# Side-chain swaps in a minibinder against a cupin barrel protein

The target was a Cupin 2 conserved barrel domain-containing protein from Actinomycetes.

Target sequence: MSADERSNRMSFFTSAGAPTLDEDGMMSPPRIDREVYTNLDISPIADGQHVTVPFKGEGPNGFSLVHSWFGAGFRLPRHSHSADCLYYVLSGEIIMGSRTLGRGDGFFVAADAPYTYTAGPDGAEVLEFRTSTSFDMNVRDQTAERWKPIVDAALANRESWAAARAAR

Starting binder sequence: MKDYNYLTFAEMQKLFRAILKNPDPDAIDHKAFGLTKSDIKKIIEKAKKAEDADDYQELMIFVNELAKKK

This is the structural model for those sequences.
Amino acid sequence: MSADERSNRMSFFTSAGAPTLDEDGMMSPPRIDREVYTNLDISPIADGQHVTVPFKGEGPNGFSLVHSWFGAGFRLPRHSHSADCLYYVLSGEIIMGSRTLGRGDGFFVAADAPYTYTAGPDGAEVLEFRTSTSFDMNVRDQTAERWKPIVDAALANRESWAAARAAR
Amino acid sequence: MKDYNYLTFAEMQKLFRAILKNPDPDAIDHKAFGLTKSDIKKIIEKAKKAEDADDYQELMIFVNELAKKK
Repeated sequence: MSADERSNRMSFFTSAGAPTLDEDGMMSPPRIDREVYTNLDISPIADGQHVTVPFKGEGPNGFSLVHSWFGAGFRLPRHSHSADCLYYVLSGEIIMGSRTLGRGDGFFVAADAPYTYTAGPDGAEVLEFRTSTSFDMNVRDQTAERWKPIVDAALANRESWAAARAAR
Repeated sequence: MKDYNYLTFAEMQKLFRAILKNPDPDAIDHKAFGLTKSDIKKIIEKAKKAEDADDYQELMIFVNELAKKK
């Protein structure tokens, strides 16, 4: 850290300046078994999400903010993270079992608690708040059979995702 | 063609599936991944030993370390 990067009482961020989560590296690469890679092409799911880190505080317990866009019908694998997370829905809907969470709604998930959700028919945008600047991605679905519905949803939605990305 | 020093998740999957299908450095478009052919050779050798999800996570970390050295 240079002297010019020392802590301030206020700091600013923009969406245009935000790195993607892959670029930032705050989240460890997902643990995905060879069986999945060998038996299923999961690459189509990448077009249904765009995940950025608009803000990341200093130190391991710093406050961090993730902005996630999900295309219509995007389905996450069942997973957990090593840090607590508070979700807030900005637009669209996320579906968790019988619950549908829309604009202004959200949920809290504790570290190591597994969860999943699906983006609604118009997709979703969410904010993810953590008091952590480093965490894992512990995928709980480790068979091609478990991943197939996720990939099928991506293939079924590929045109709508392309249109949504072009409009963004 | 690539102008950043890491691989996205999608690029990682494409790379690993290409290696699993044909582990030949000459068959892999290393420039598309921002890597050298020497990097691809190293990745293939590590991939031969990868069996479980922890091994693949370590392989992803290894690949991005190689990409960042550019």

All structures and binding effects described here came from computational prediction, not laboratory measurement.

## Round 1: Q13A and F16D

Both swaps fell in the binder's helix 1, where Gln13 rested against target Tyr37, Ile42 and Ser43, and Phe16 also leaned on Tyr37. The variant was predicted to bind more weakly, so the starting design remained the parent, the best sequence so far and the basis for further swaps. No reliable bound structure emerged, but replacing an aromatic ring with a charged carboxylate plausibly cost packing against Tyr37.

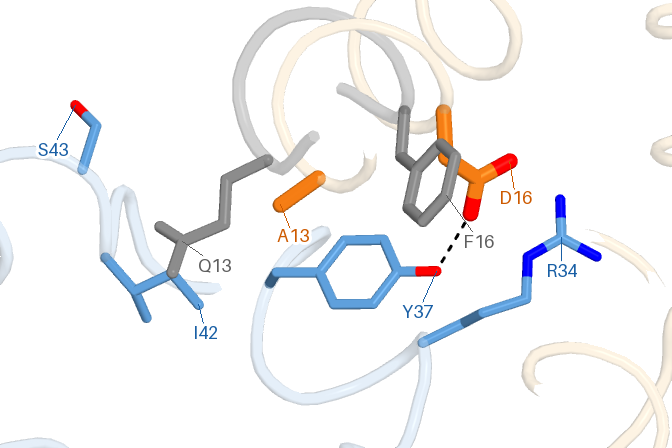
Q13A and F16D, with old side chains in gray, new ones in orange, and target Arg34, Tyr37, Ile42 and Ser43 in blue. In every panel, a dashed line is a polar contact in that particular model; the discussion ignores those that don't recur across predictions.

## Round 2: R17H and Y56L

Binder Arg17, in helix 1, hydrogen-bonded to the backbone of target Tyr37 and Leu40 and touched Asp41. Tyr56, in the binder's helix 3, lay against target Arg34 and Tyr37. With both swapped, the design was predicted to bind far more tightly and became the parent.

His17 kept the backbone bonds and added packing on target Leu40, while Leu56 retained the tyrosine's partners. Target Arg34 gained a contact with binder Leu20 and a hydrogen bond to the backbone of binder Ala47, although binder Phe9 lost some packing. Histidine may have made the same bonds with less flexibility to give up than arginine, but neither swap was tested alone.

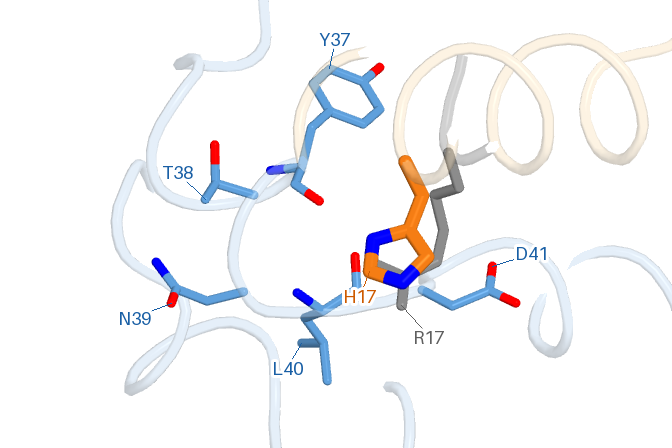
R17H beside the target stretch from Tyr37 to Asp41.

## Round 3: K14Q and A50T

Lys14, in the binder's helix 1, touched target Ser43, and Ala50, in the loop before helix 3, hydrogen-bonded through its backbone to target Arg34. This pair was predicted to bind far more weakly and was dropped. The binder could not be placed with confidence. One possibility is that the branched threonine disturbed the loop shape that presented the backbone to Arg34.

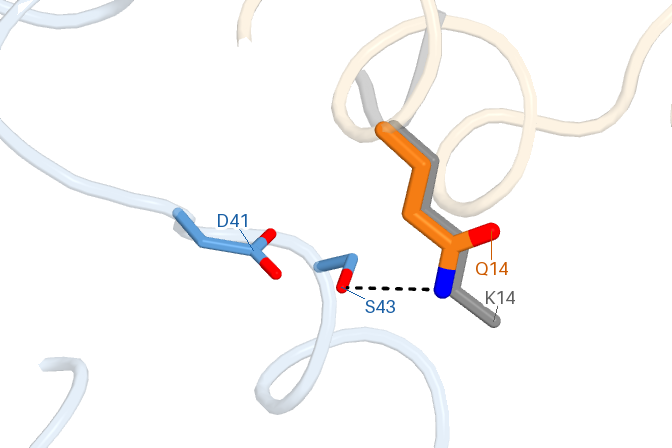
K14Q with target Asp41 and Ser43.

## Round 4: K14Q and L20W

The swap at binder Lys14, next to target Ser43, was paired with one at Leu20, a helix 1 residue nestled against target Arg34 and Tyr37. Predicted binding was much weaker, and the parent stood. There was no trustworthy complex to inspect, though tryptophan may have been too bulky for the space leucine filled.

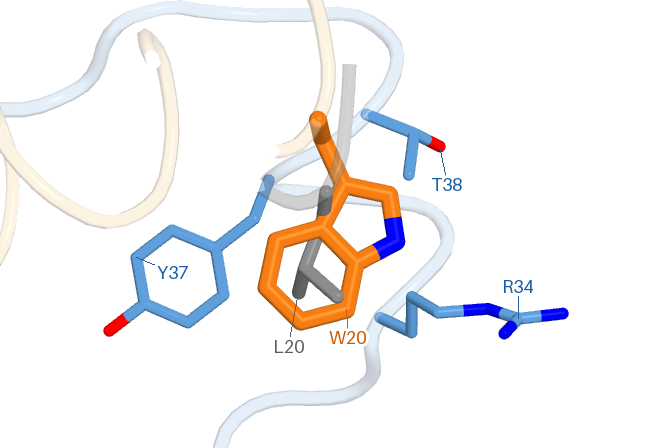
L20W with target Arg34, Tyr37 and Thr38.

## Round 5: Q13N and Q57E

In the parent, Gln13 hydrogen-bonded to target Tyr37 and also touched Ile42 and Ser43. Binder Gln57, in helix 3, bonded to the backbone of target Pro29 and lay along Arg31. Modest as the swaps were chemically, the variant was predicted to bind far more weakly and was set aside.

Asn13 kept the same partners. Glu57 gained a salt bridge to Arg31 but lost the backbone bond, as expected when a carboxylate replaces an amide donor. These contacts did not readily explain so large a drop.

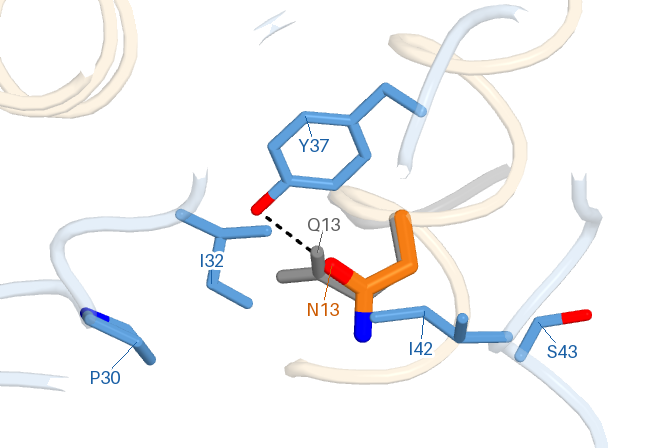
Q13N among target Pro30, Ile32, Tyr37, Ile42 and Ser43.

## Round 6: Q13F and H17W

Large aromatics replaced binder Gln13, which hydrogen-bonded to target Tyr37, and His17, which bonded to the target backbone at Tyr37 and Leu40. The result was predicted to bind much more weakly and was not kept.

Phe13 reached target Ile32 and Trp17 spread over target Thr38 to Asp41, but both positions lost their hydrogen bonds, and binder Phe16 left Tyr37. The added bulk probably could not make up for leaving polar groups without partners.

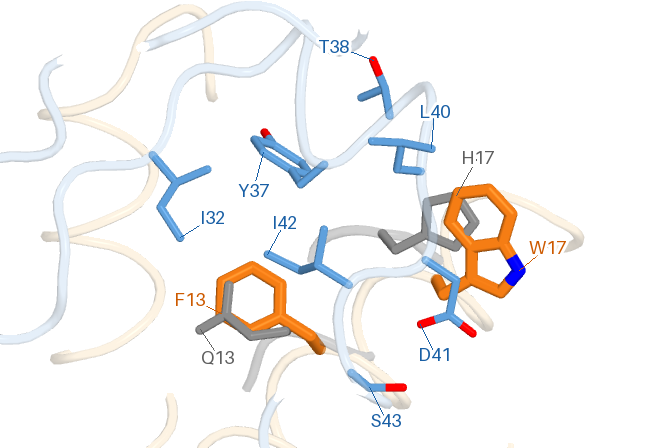
Q13F and H17W with target Ile32, Tyr37, Thr38 and Leu40 to Ser43.

## Round 7: Y6W and A10R

Tyr6, in a loop near the binder's N-terminus, sat against target Asp22 and Glu23, while Ala10 in helix 1 only grazed target Ser43 and Ala46. The variant was predicted to bind more weakly, leaving the parent in place.

Trp6 held the same neighbours, and Arg10 touched Ala46 and formed a salt bridge with target Asp47. That ion pair may not have repaid the cost of desolvating and ordering a long side chain.

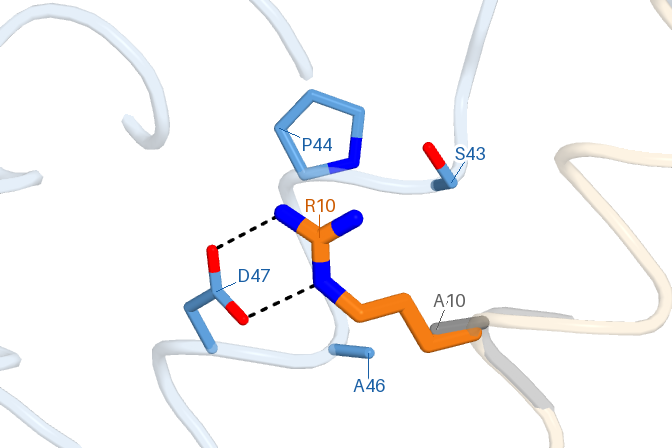
A10R with target Ser43, Pro44, Ala46 and Asp47.

## Round 8: K14Q and F16W

Binder Lys14 contacted target Ser43, and binder Phe16 contacted target Tyr37. Swapping both gave a design predicted to bind more weakly, which was discarded. Gln14 added a hydrogen bond to Ser43 and Trp16 stayed on Tyr37, so the contacts offered no clear reason for the loss.

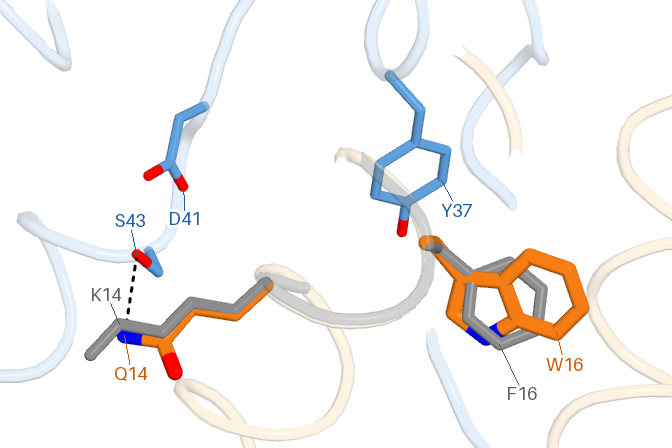
K14Q and F16W with target Tyr37, Asp41 and Ser43.

## Round 9: A47Q and Q57W

Ala47, in the binder's helix 2, offered its backbone to target Arg34, and binder Gln57 hydrogen-bonded to the backbone of target Pro29. The prediction was for far weaker binding, and neither swap was retained. No dependable arrangement of the two chains was found. Either larger side chain might have crowded its surroundings.

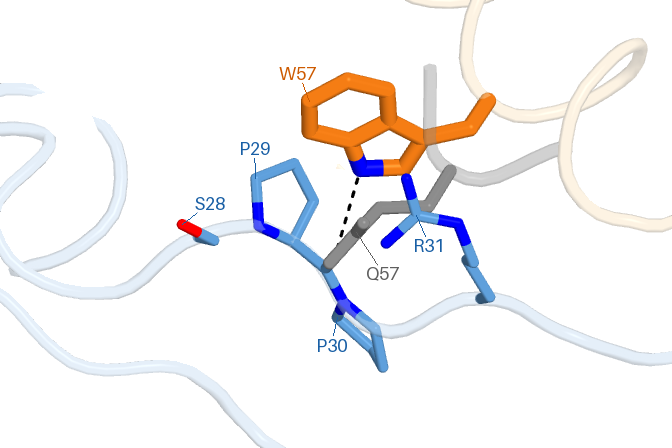
Q57W beside target Ser28, Pro29, Pro30 and Arg31.

## Round 10: L20D and K21Q

In the binder's helix 1, Leu20 lay against target Arg34 and Tyr37, and Lys21 just brushed target Thr38. The variant was predicted to bind far more weakly, so the parent was unchanged.

Asp20 formed a salt bridge with Arg34, and both new residues hydrogen-bonded to Thr38. Aspartate is costly to strip of water, so leucine's nonpolar cover may have been worth more than these polar links.

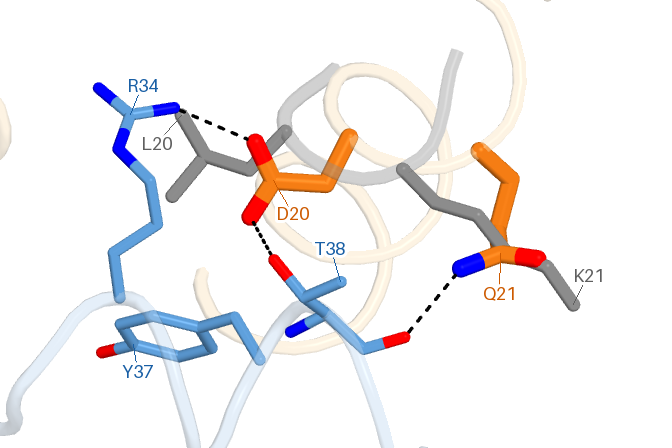
L20D and K21Q with target Arg34, Tyr37 and Thr38.

## Round 11: F9N and Q57H

Phe9, in the binder's helix 1, touched target Ile45 and Ala46 and bonded through its backbone to target Asp22. Binder Gln57 bonded to the backbone of target Pro29. The design was predicted to bind about as tightly as the parent, which was retained.

Asn9 hydrogen-bonded to Asp22 but gave up the hydrophobic contacts. His57 lay on target Pro29 and Arg31 without the backbone bond, and binder Gln13 lost its bond to target Tyr37. Either those interactions mattered little, or gains and losses cancelled.

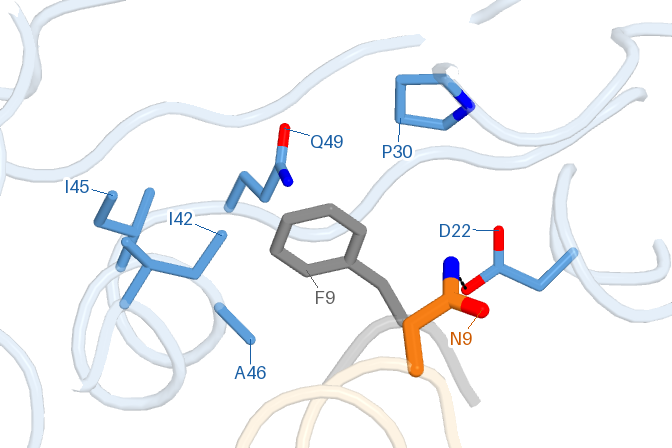
F9N with target Asp22, Pro30, Ile42, Ile45, Ala46 and Gln49.

## Round 12: K21Q and A50E

Binder Lys21 made only glancing contact with target Thr38, while the backbone of binder Ala50 engaged target Arg34. These swaps were predicted to make binding far weaker and were dropped. The bound geometry was too uncertain to read. Glutamate near an arginine might look attractive, but together with round 3 this hinted that the loop preferred a small residue.

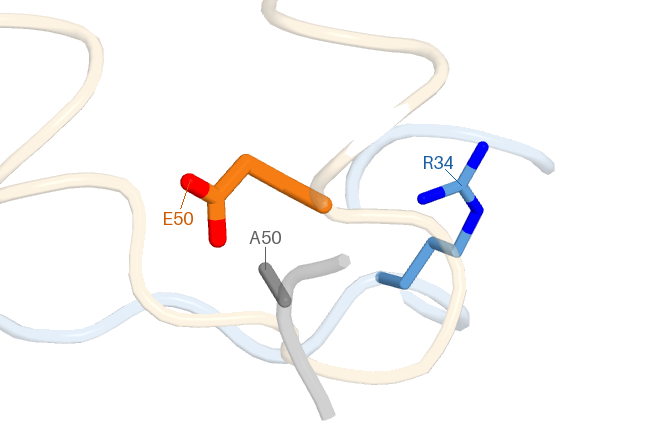
A50E with target Arg34.

## Round 13: F16L and A53L

Binder Phe16 leaned on target Tyr37, and Ala53, in helix 3, sat against target Arg31 and Ile32. With leucine at both positions, the binder was predicted to bind more weakly, and the parent stayed.

Leu16 still met Tyr37 and Leu53 extended to target Asp33, but binder Leu56 and Met60 lost contact with Tyr37. The larger residue at position 53 may have nudged helix 3 out of place.

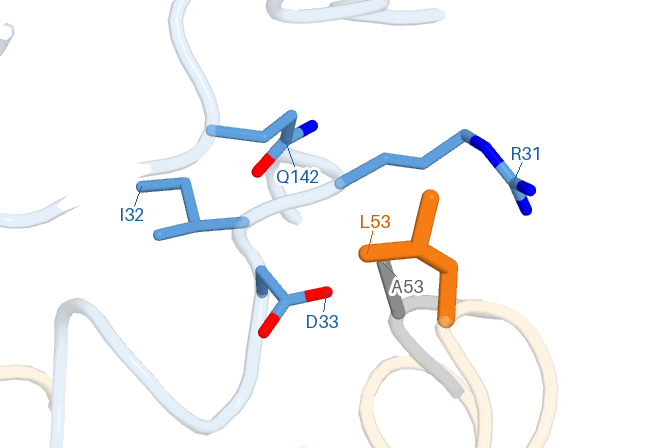
A53L with target Arg31, Ile32, Asp33 and Gln142.

## Round 14: Q13A and K14R

Binder Gln13 hydrogen-bonded to target Tyr37 and touched Ile42 and Ser43, and its neighbour Lys14 also touched Ser43. This variant was predicted to bind more tightly and became the parent.

Ala13 let go of Tyr37 but kept Ile42 and Ser43, and Arg14 remained on Ser43. Binder Phe9 left target Ala46 and regained Pro30, Ile32 and Ile42, while binder Met60 left Tyr37. A smaller residue 13 may have let Phe9 settle into this hydrophobic patch, though Arg14 could share the credit. The result also pointed to F16D as the likelier problem in round 1.

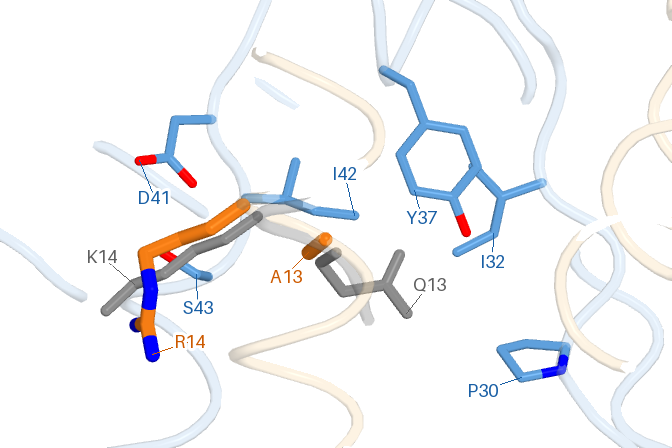
Q13A and K14R with target Pro30, Ile32, Tyr37 and Asp41 to Ser43.

## Round 15: L56Y and Q57R

In the binder's helix 3, Leu56 lay against target Arg34 and Tyr37, while Gln57 bonded to the backbone of target Pro29 and touched Arg31. The pair was predicted to bind more tightly, and both swaps passed into the parent.

The restored Tyr56 kept the packing and added a hydrogen bond to Arg34. Arg57 lost the backbone bond but still lay on Pro29 and Arg31, close to the latter's positive charge. The tyrosine's bond and the arginine's long aliphatic stem may have outweighed that repulsion. Tyrosine's return also suggested, without proving, that His17 drove the gain in round 2.

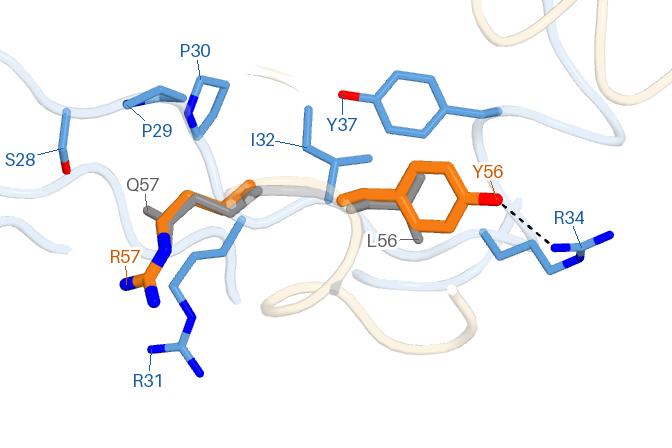
L56Y and Q57R with target Ser28 to Ile32, Arg34 and Tyr37.

## Round 16: A13F and F16W

Both swaps added bulk to the binder's helix 1, where Ala13 touched target Ile42 and Ser43 and Phe16 touched target Tyr37. The variant was predicted to bind far more weakly and was rejected.

Trp16 stayed on Tyr37. Phe13 reached target Pro30, Ile32 and Tyr37, while binder Phe9 shifted from target Ile32, Ile42 and Ile45 toward Asp22 and Pro29. The two phenylalanines appeared to compete for one patch.

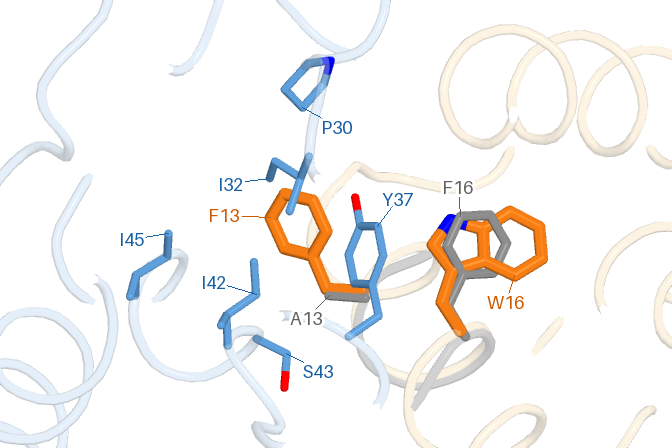
A13F and F16W with target Pro30, Ile32, Tyr37, Ile42, Ser43 and Ile45.

## Round 17: L20D and A53S

Binder Leu20 now covered target Arg34, Tyr37 and Thr38, and binder Ala53 met target Arg31 and Ile32. Making both polar gave a design predicted to bind much more weakly, so the parent stood.

Asp20 paired with Arg34 and hydrogen-bonded to Thr38 but left Tyr37. Ser53 bonded through its backbone to target Asp33, and binder His17 lost a bond to the Thr38 backbone. As in round 10, new polar links seemed a poor exchange for leucine's packing.

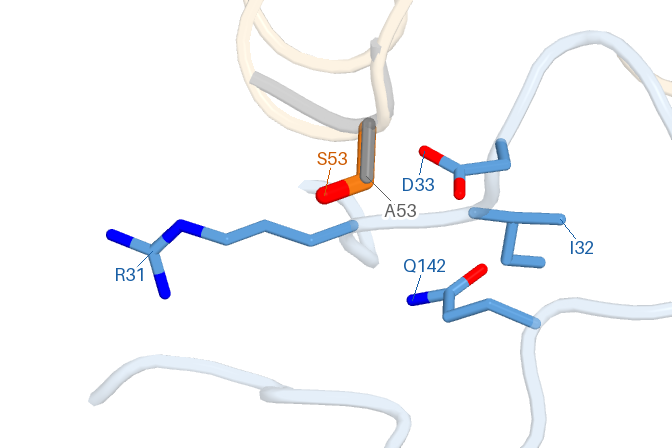
A53S with target Arg31, Ile32, Asp33 and Gln142.

## Round 18: H17F and A53L

The parent's His17 hydrogen-bonded to the target backbone at Tyr37, Thr38 and Leu40, and its Ala53 rested on target Arg31 and Ile32. Far weaker binding was predicted, and the swaps were discarded.

Phe17 touched the same stretch, but its ring had no donor for those bonds. Leu53 reached target Asp33, and the backbones of binder Ala47 and Ala50 both released target Arg34. Lost bonds and crowding probably both contributed.

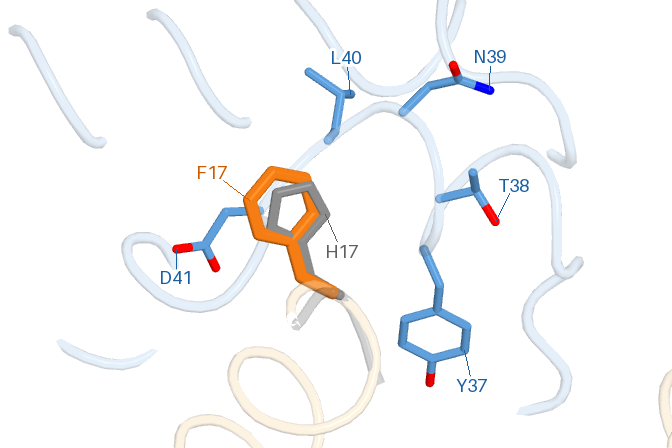
H17F beside target Tyr37, Thr38, Asn39, Leu40 and Asp41.

## Round 19: H17N and A53Y

Asparagine replaced binder His17, which bonded to the target backbone around Tyr37, and tyrosine replaced binder Ala53, next to target Arg31 and Ile32. The variant was predicted to bind far more weakly and was not adopted. Without a credible complex the cause stayed open: asparagine may have been too short to reach the backbone, or tyrosine too large to fit.

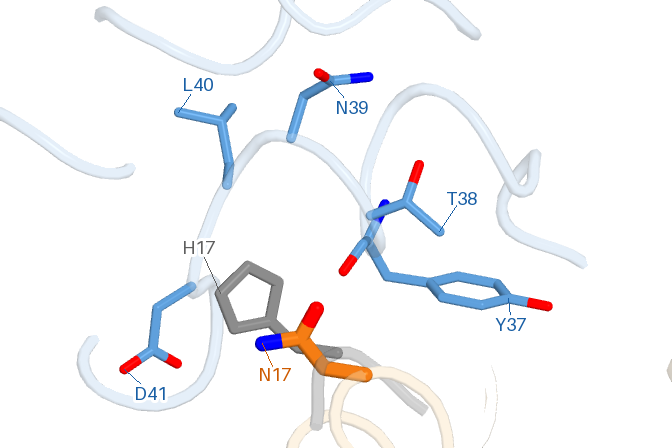
H17N with the target segment from Tyr37 to Asp41.

## The resulting design and what the predictions favored

The best design was the parent from round 15, predicted to bind far more tightly than the start, with a confidently modelled interface. It carried Q13A, K14R, R17H and Q57R, with position 56 back to tyrosine.

Final binder sequence: MKDYNYLTFAEMARLFHAILKNPDPDAIDHKAFGLTKSDIKKIIEKAKKAEDADDYRELMIFVNELAKKK

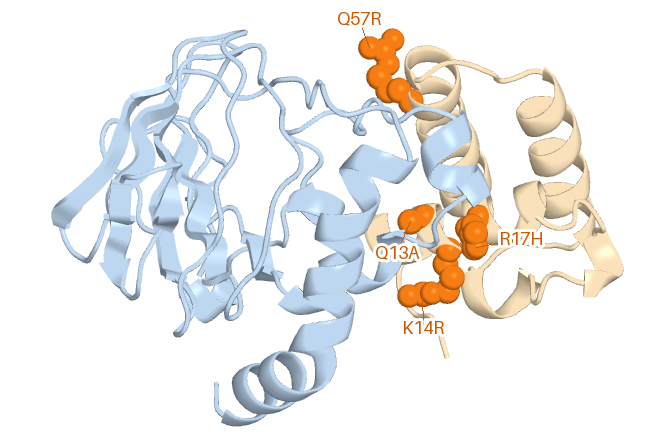
The whole final complex, with the target in pale blue, the binder in pale orange and side chains that differ from the start as orange spheres.

Because swaps came in pairs, preferences at single positions remained inferences. On the binder's helix 1, the predictions favored histidine at 17, bonding to the target backbone at Tyr37, Thr38 and Leu40, with Phe16 and Leu20 giving nonpolar cover to target Tyr37. They also favored a small Ala13 together with Arg14 beside target Ser43. Binder Phe9 occupied the patch around target Ile42, although asparagine was tolerated there in one pairing.

Further along the binder, the predictions favored alanines at 47 and 50, whose backbones held target Arg34, and at 53, close against target Arg31 and Ile32. Tyr56 with Arg57 was the preferred pair for covering target Arg34, Tyr37 and Pro29. The salt bridge from binder Asp54 to target Arg31, and the packing of binder Met60 and Ile61 on target Pro29, were never tested by a swap.

The predictions argued against bulky residues at binder positions 13 and 53, aspartate or tryptophan at 16 and 20, and side chains at 17 that gave up the backbone bonds. Overall, they favored snug packing and satisfied backbone hydrogen bonds over added salt bridges or larger side chains.